A methionine on a surface loop marks this binding site, an oily side chain in a neighborhood rich in aspartate and glutamate. It belongs to the target, peptidoglycan-associated lipoprotein Pal from Verrucomicrobiota.

The target sequence is: MGEYALSDVDGLPADGDRSVVDPVYFAYDSSQVNPEEAGKVEKVAELLNKNKWQGVIVEGHTDERGSREYNLALGERRALAVRDYLISLGVDPSKIQTKSYGEEMPDNMGHDESAWRANRRAVFAMY

The starting design, a 93-residue minibinder, is: NKRAKEIDKLSDEELYELAKEIYEALKKGEKPSKFSERQRERMLRLTERFIEKYKKNKKIIKKGGKRAKLAKRKLKYYIRIYKKNLKFYFKAQ

The two are predicted to dock like this:
Amino acid sequence: MGEYALSDVDGLPADGDRSVVDPVYFAYDSSQVNPEEAGKVEKVAELLNKNKWQGVIVEGHTDERGSREYNLALGERRALAVRDYLISLGVDPSKIQTKSYGEEMPDNMGHDESAWRANRRAVFAMY
Amino acid sequence: NKRAKEIDKLSDEELYELAKEIYEALKKGEKPSKFSERQRERMLRLTERFIEKYKKNKKIIKKGGKRAKLAKRKLKYYIRIYKKNLKFYFKAQ
Repeated sequence: MGEYALSDVDGLPADGDRSVVDPVYFAYDSSQVNPEEAGKVEKVAELLNKNKWQGVIVEGHTDERGSREYNLALGERRALAVRDYLISLGVDPSKIQTKSYGEEMPDNMGHDESAWRANRRAVFAMY
Repeated sequence: NKRAKEIDKLSDEELYELAKEIYEALKKGEKPSKFSERQRERMLRLTERFIEKYKKNKKIIKKGGKRAKLAKRKLKYYIRIYKKNLKFYFKAQ
């Protein structure tokens, strides 16, 4: 793992466009990138390798079940799993930032399976 | 409060003004009756982030240029997510 290649201060993006590739969704309590989701990671890799984008922030998220601390770590594991996959696809590691929000930035704050599925995700912010 | 039922019809500026009101209420410890304290804190942080991103991207959009296009797309995403969660917030009243 290199140093922080990017900063959220001046000139370096701390945010990006999340509409380019849909999130990778995860099963409960898992950080494995399922084969059904692999195409999304492959698309991000393709876009980065064409040099049309400066980089990507992979943002890990969880549903609210469990402690905040556990979920922060799980979000991080999800983001790192996606990063590792991007690297295996030939993406320059310096183009990849990871971030975990744990449960704190939900797509849907409801308390049902539909909401939980929507929250168990890694989001691509392309810049 | 009638706006709570018509969230999708709010203009961007109306949504932003409502978010500031909600932020202040949540920060004081107020919450919908059906919210847990954990849900209040989650909504507080979500609202704070929305306000921050709205201001930042509106500034870029006002300046125009290539950065404005990206900023409009980012803002559209933030608005969509916030409106979805705001609907849940008002249903919990």

The binder meets Pal mainly through its third and fourth helices, reaching the target loops around Met109, Glu64 and Asp15. Every swap is made in the binder, on the running best. All structures and outcomes here are a structural model's predictions, plausible but unverified.

Does p.Lys53Met+p.Phe88Ala leave Pal bound more firmly in the model than the starting design does? No, far less firmly. In the starting binder, Lys53 on helix 3 forms a salt bridge with target Asp15, while Phe88 on helix 4 rests against target Met109 and Gly110. With both replaced, the model finds no reliable placement. Either loss could be responsible, and the starting design stays.

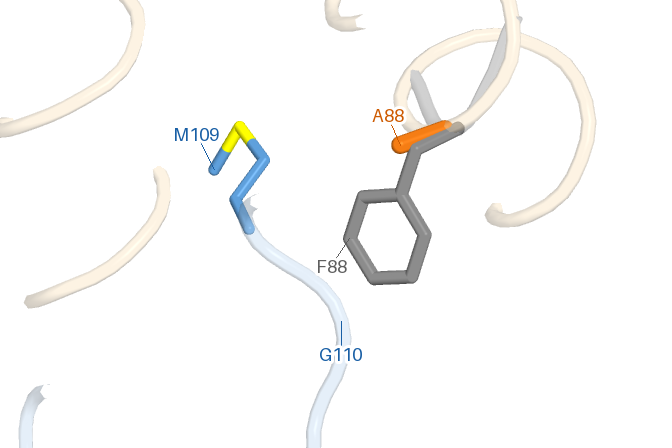
The p.Phe88Ala swap, laid onto the earlier pose near target Met109 and Gly110, with the old side chain gray, the new one orange and target residues blue. These views use one predicted model apiece and draw its polar contacts as dashes; a bond that most other predictions lack is treated as absent in the text.

Would the p.Arg73Lys design be a stronger or a weaker candidate? Stronger, the prediction says, and it becomes the running best. Both side chains lie against target Asp17 from helix 4, so the local contact explains little. The benefit may arise elsewhere: binder Arg42 gains a salt bridge with target Glu103, and binder Arg49 a hydrogen bond to the backbone of target Glu104.

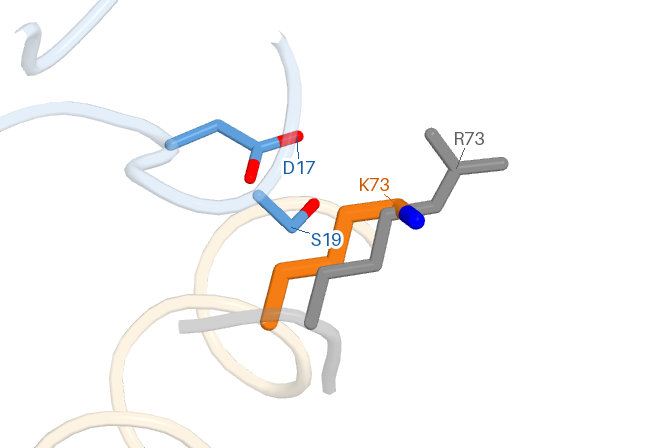
The p.Arg73Lys swap beside target Asp17 and Ser19.

Would dropping p.Asn85Leu from the panel mean missing a better binder? No, drop it; predicted binding declines steeply. Binder Asn85, on helix 4, hydrogen-bonds to the backbone of target Pro106 and Met109. Leucine is similar in size but has no amide to make those bonds, which probably explains why this design cannot be docked with confidence.

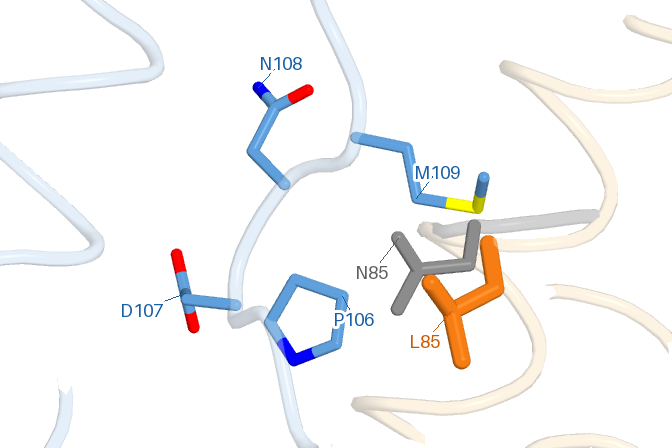
The p.Asn85Leu swap, laid onto the earlier pose beside target Pro106 through Met109.

Is Pal predicted to be held more firmly after p.Lys84Val? No, much less firmly. Binder Lys84 reaches from helix 4 to form a salt bridge with target Asp107, whereas the short, uncharged valine only grazes that residue and target Asn108. The binder shifts, and its Arg38, Arg42 and Arg49 each lose a polar contact, suggesting that the bridge helps align the wider interface.

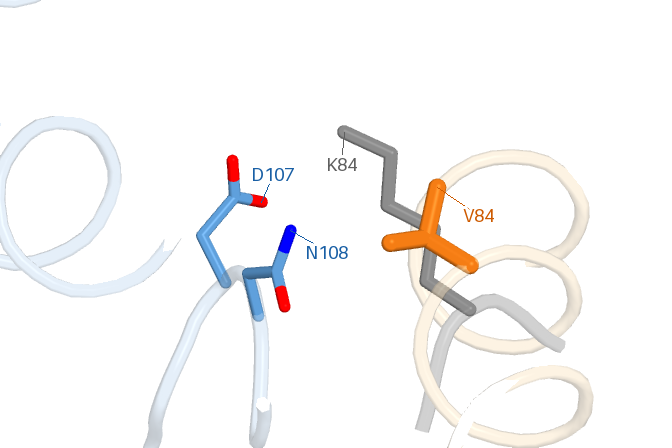
The p.Lys84Val swap near target Asp107 and Asn108.

Would p.Arg49Trp+p.Lys73Leu make a stronger or a weaker candidate? Far weaker, by the model's reckoning. On helix 3, tryptophan keeps binder Arg49's contact with target Met105 but loses its hydrogen bond to the backbone of target Glu104. The leucine scarcely reaches target Asp17, and binder Tyr78 loses its hydrogen bond to target Arg18. The ring's bulk or the lost charge beside an aspartate could each be costly.

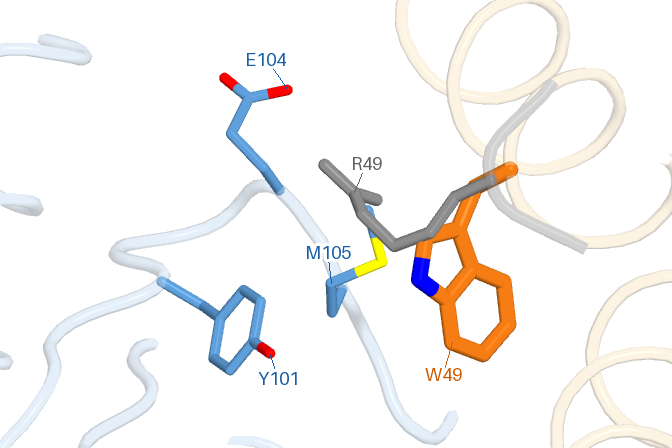
The p.Arg49Trp swap among target Tyr101, Glu104 and Met105.

If we leave out p.Asn57Glu, do we miss a better binder? No, modelled binding declines. Binder Asn57, on helix 3, has no steady partner at this stage, and glutamate puts a negative charge near target Asp15. Repulsion is the likely cause: even a position with little contact can feel the target's charge.

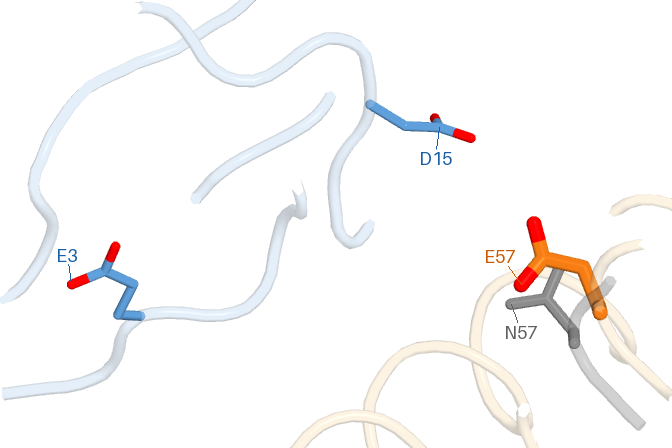
The p.Asn57Glu swap with target Glu3 and Asp15.

Do you expect p.Arg67Glu+p.Lys74Ala to hold Pal more firmly than the running best does? Yes, the model has it binding far more firmly, and both helix 4 swaps carry forward. Binder position 67 hardly meets the target before or after. Binder Lys74 lies against target Asp15 and Gly16, while alanine touches only the former. The smaller residue may let the helices settle better, since binder Arg42, Arg49 and Leu70 gain contacts with target Pro106, Tyr101 and Tyr127, respectively.

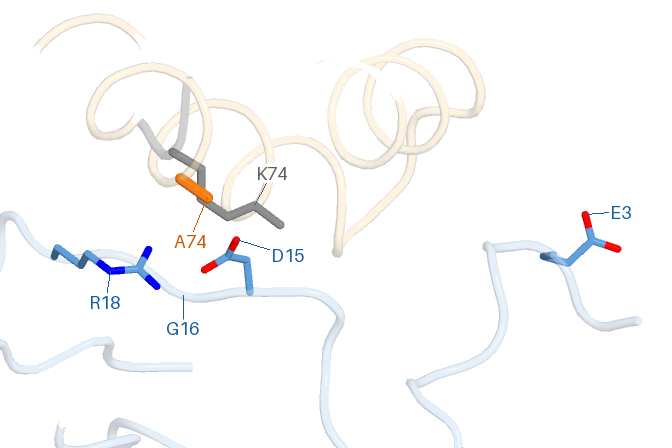
The p.Lys74Ala swap beside target Asp15, Gly16 and Arg18.

Would the reversal p.Glu67Arg be stronger or weaker? Neither; it is predicted to be about equivalent, so glutamate stays. Glutamate brushes target Pro13, and arginine just as lightly brushes target Asp10 and Gly11. This separates the previous pair: since restoring arginine changes little, the large gain appears to belong to binder Ala74.

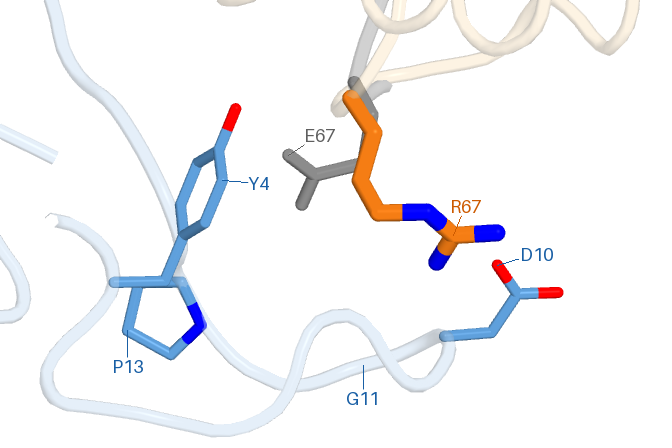
The p.Glu67Arg swap near target Asp10, Gly11 and Pro13.

Would setting p.Phe88Val aside cost us a better binder? No, computed binding falls sharply, and no dependable pose emerges. Valine is hydrophobic too, but probably too short to cover target Met109 and Gly110 as the ring does. This single swap also suggests that losing binder Phe88 could suffice to explain the first design's result.

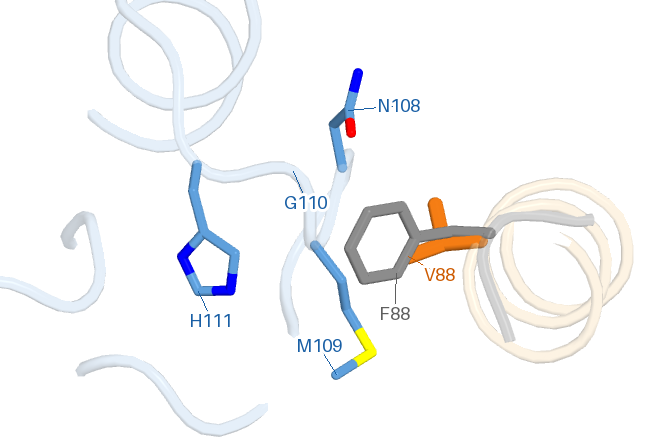
The p.Phe88Val swap, laid onto the earlier pose beside target Asn108 through His111.

I'm curious: does p.Arg49Leu+p.Glu67Ala give a firmer predicted grip? Yes, and this design becomes the running best. Leucine keeps the arginine's contacts with target Tyr101 and Met105, both suited to a nonpolar neighbor. Alanine settles against target Leu6, where glutamate only skimmed target Pro13. Binder Leu70 also reaches that leucine, and binder Arg45 gains a salt bridge with target Glu103. Better hydrophobic matching is plausible, though neither swap can be credited alone.

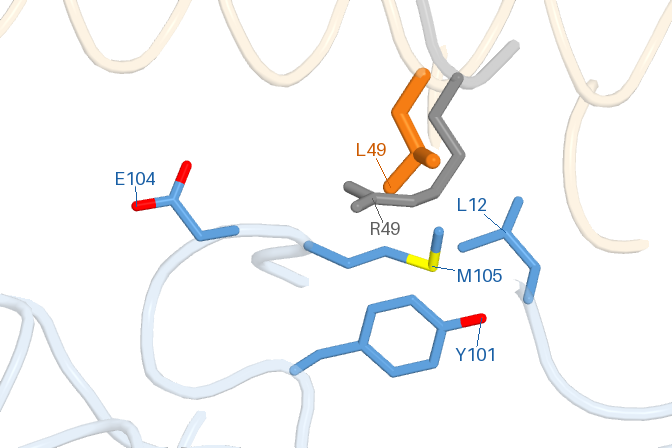
The p.Arg49Leu swap among target Leu12, Tyr101, Glu104 and Met105.

Is p.Gln39Asn a stronger or a weaker candidate? Neither, as far as the model can tell, and glutamine stays. From helix 3, the shorter amide still hydrogen-bonds to target His111, though it no longer nestles against it. That extra surface contact seems dispensable.

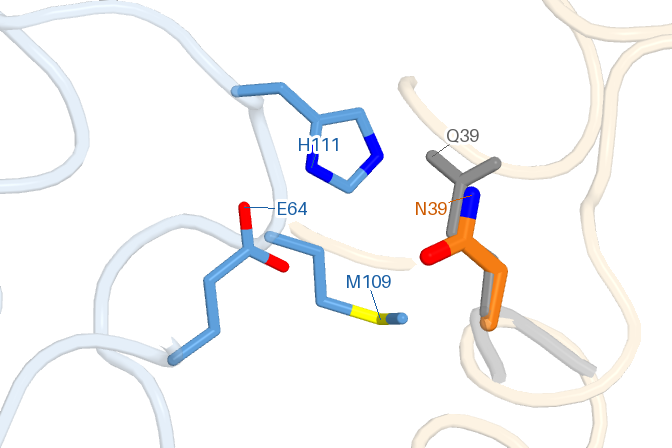
The p.Gln39Asn swap with target Glu64, Met109 and His111.

Would a panel without p.Lys73Arg+p.Ala74Met be missing a better binder? No, predicted binding declines. Arginine adds a salt bridge to target Asp17 and a hydrogen bond to target Ser19, while methionine spreads across target Leu6, Asp15 and Gly16. Yet helix 3 loses contacts with target Tyr101, Glu103 and Pro106. Local gains may come at the expense of the fit elsewhere.

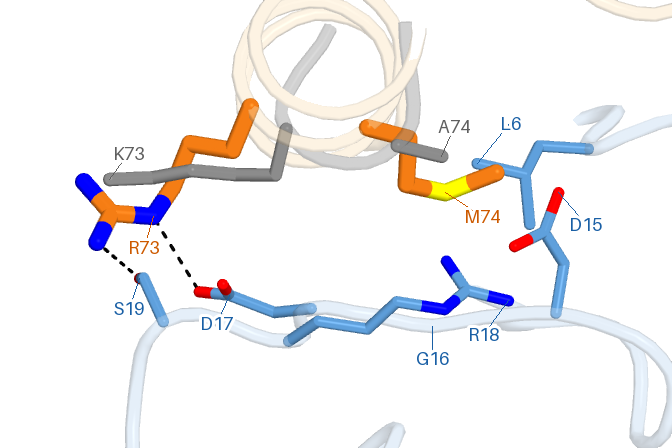
The p.Lys73Arg+p.Ala74Met swaps beside target Leu6 and Asp15 through Ser19.

Does p.Arg42Phe bind Pal more firmly in the model? No, far less firmly, with no convincing pose. Binder Arg42, on helix 3, forms a salt bridge with target Glu64, hydrogen-bonds to the backbone of target Glu103 and leans on target Pro106. Phenylalanine offers neither charge nor a side-chain hydrogen-bond donor, which this acidic patch appears to need.

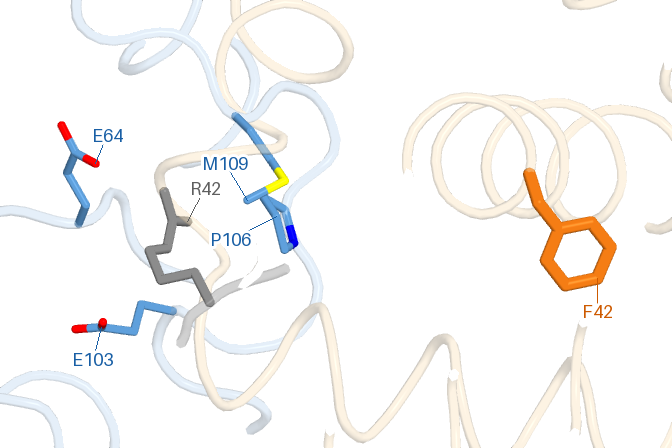
The p.Arg42Phe swap, laid onto the earlier pose near target Glu64, Glu103 and Pro106.

Would p.Tyr78Phe strengthen or weaken the candidate? Neither; computed binding is about the same, and tyrosine stays. Removing the hydroxyl from this helix 4 residue costs hydrogen bonds to target Asp15 and Arg18, but the ring still sits against target Arg18 and Met105. Those bonds may add little because water can satisfy the same groups.

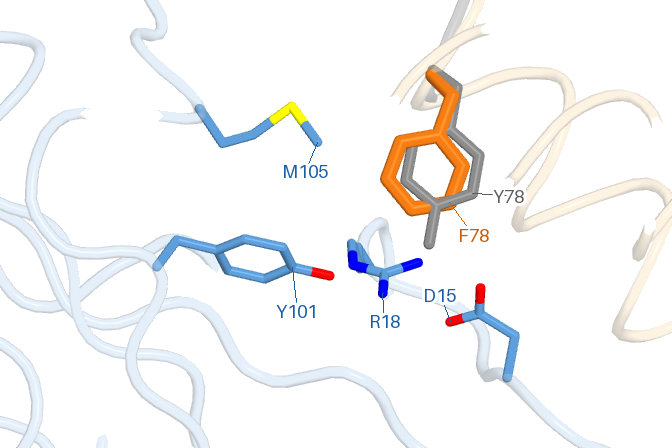
The p.Tyr78Phe swap among target Asp15, Arg18, Tyr101 and Met105.

If we pass over p.Lys73Arg+p.Ala74Asp, do we lose a better binder? No, binding is predicted to drop a long way. Arginine again engages target Asp17 and Ser19. Aspartate forms a salt bridge with target Arg18 but sits close to the like charge of target Asp15, which loses contacts with binder Asn57 and Tyr78. Only binder position 74 distinguishes this from the methionine design, so aspartate seems the poorer fit, perhaps through repulsion.

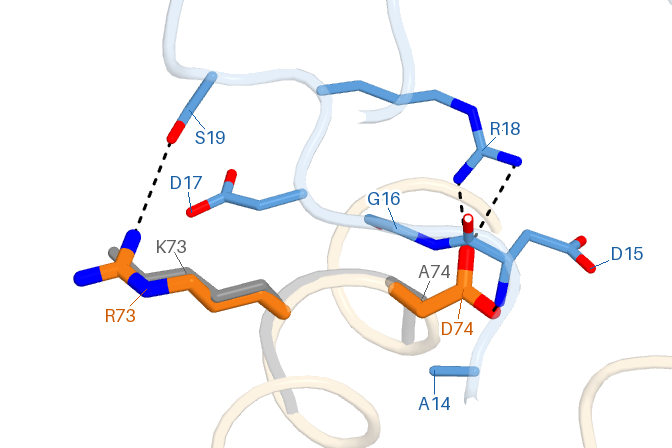
The p.Lys73Arg+p.Ala74Asp swaps beside target Ala14 through Ser19.

Is the modelled hold any firmer with p.Arg38Lys+p.Leu70Tyr? No, about as firm, so neither swap is kept. On helix 3, lysine retains the hydrogen bond to the backbone of target Glu64 but loses the arginine's links to target Gly66 and Glu103. On helix 4, tyrosine trades target Leu6 for Pro13 while still touching target Gly16 and Tyr127. Both swaps may be harmless, or their effects may cancel.

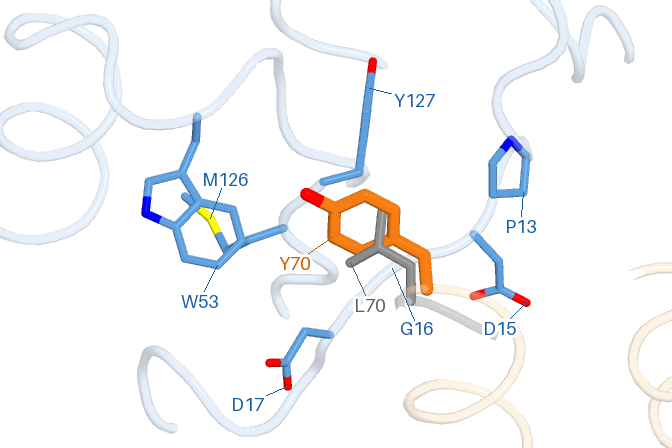
The p.Leu70Tyr swap near target Pro13, Gly16 and Tyr127.

Would the p.Asn57Gln design be stronger or weaker? Neither; the prediction is roughly level, and asparagine stays. In the running best, binder Asn57 now hydrogen-bonds to target Asp15, and glutamine does likewise. Because glutamine is about the size of glutamate, the earlier setback here more likely reflects charge than length.

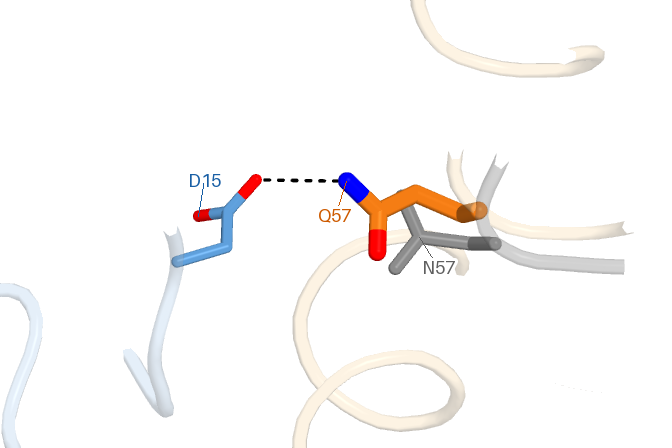
The p.Asn57Gln swap beside target Asp15.

The best design overall carries p.Arg49Leu+p.Arg67Ala+p.Arg73Lys+p.Lys74Ala and is predicted to bind far better than the start.

Its sequence is: NKRAKEIDKLSDEELYELAKEIYEALKKGEKPSKFSERQRERMLRLTELFIEKYKKNKKIIKKGGKAAKLAKKALKYYIRIYKKNLKFYFKAQ

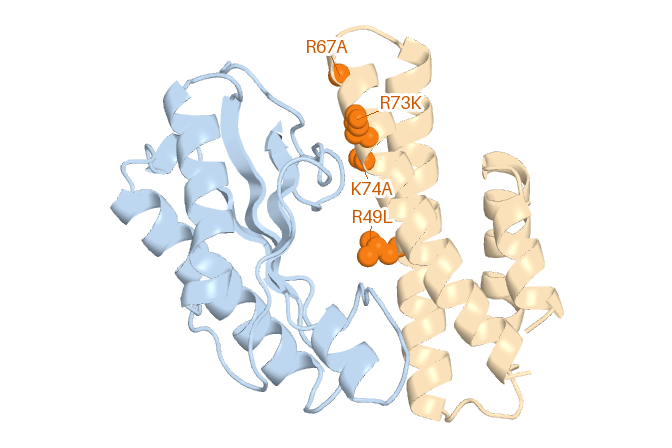
The whole final complex, with the target pale blue, the binder pale orange and side chains that differ from the start as orange spheres.

The predictions favor a binder that holds on to the target loop from Glu103 to Gly110. Four binder residues appear to carry that interface: Arg42 supplies charge and hydrogen bonding, Lys84 a positive partner for target Asp107, Asn85 an amide for the loop's backbone, and Phe88 a broad ring over target Met109. Each nonpolar replacement tried at these positions greatly weakens predicted binding.

Around those anchors, the model prefers a small, neutral residue at binder position 74 and lysine over arginine at 73. It also favors leucine at 49 together with alanine at 67, facing target Tyr101 and Met105 in the first case and target Leu6 in the second. Either amide serves at binder positions 39 and 57, and either tyrosine or phenylalanine at 78.

The predictions argue against acidic side chains near target Asp15 and, less certainly because the swaps come in pairs, against tryptophan at binder position 49, leucine at 73 or methionine at 74. They favor preserving the fit of both helices over adding contacts at any one spot.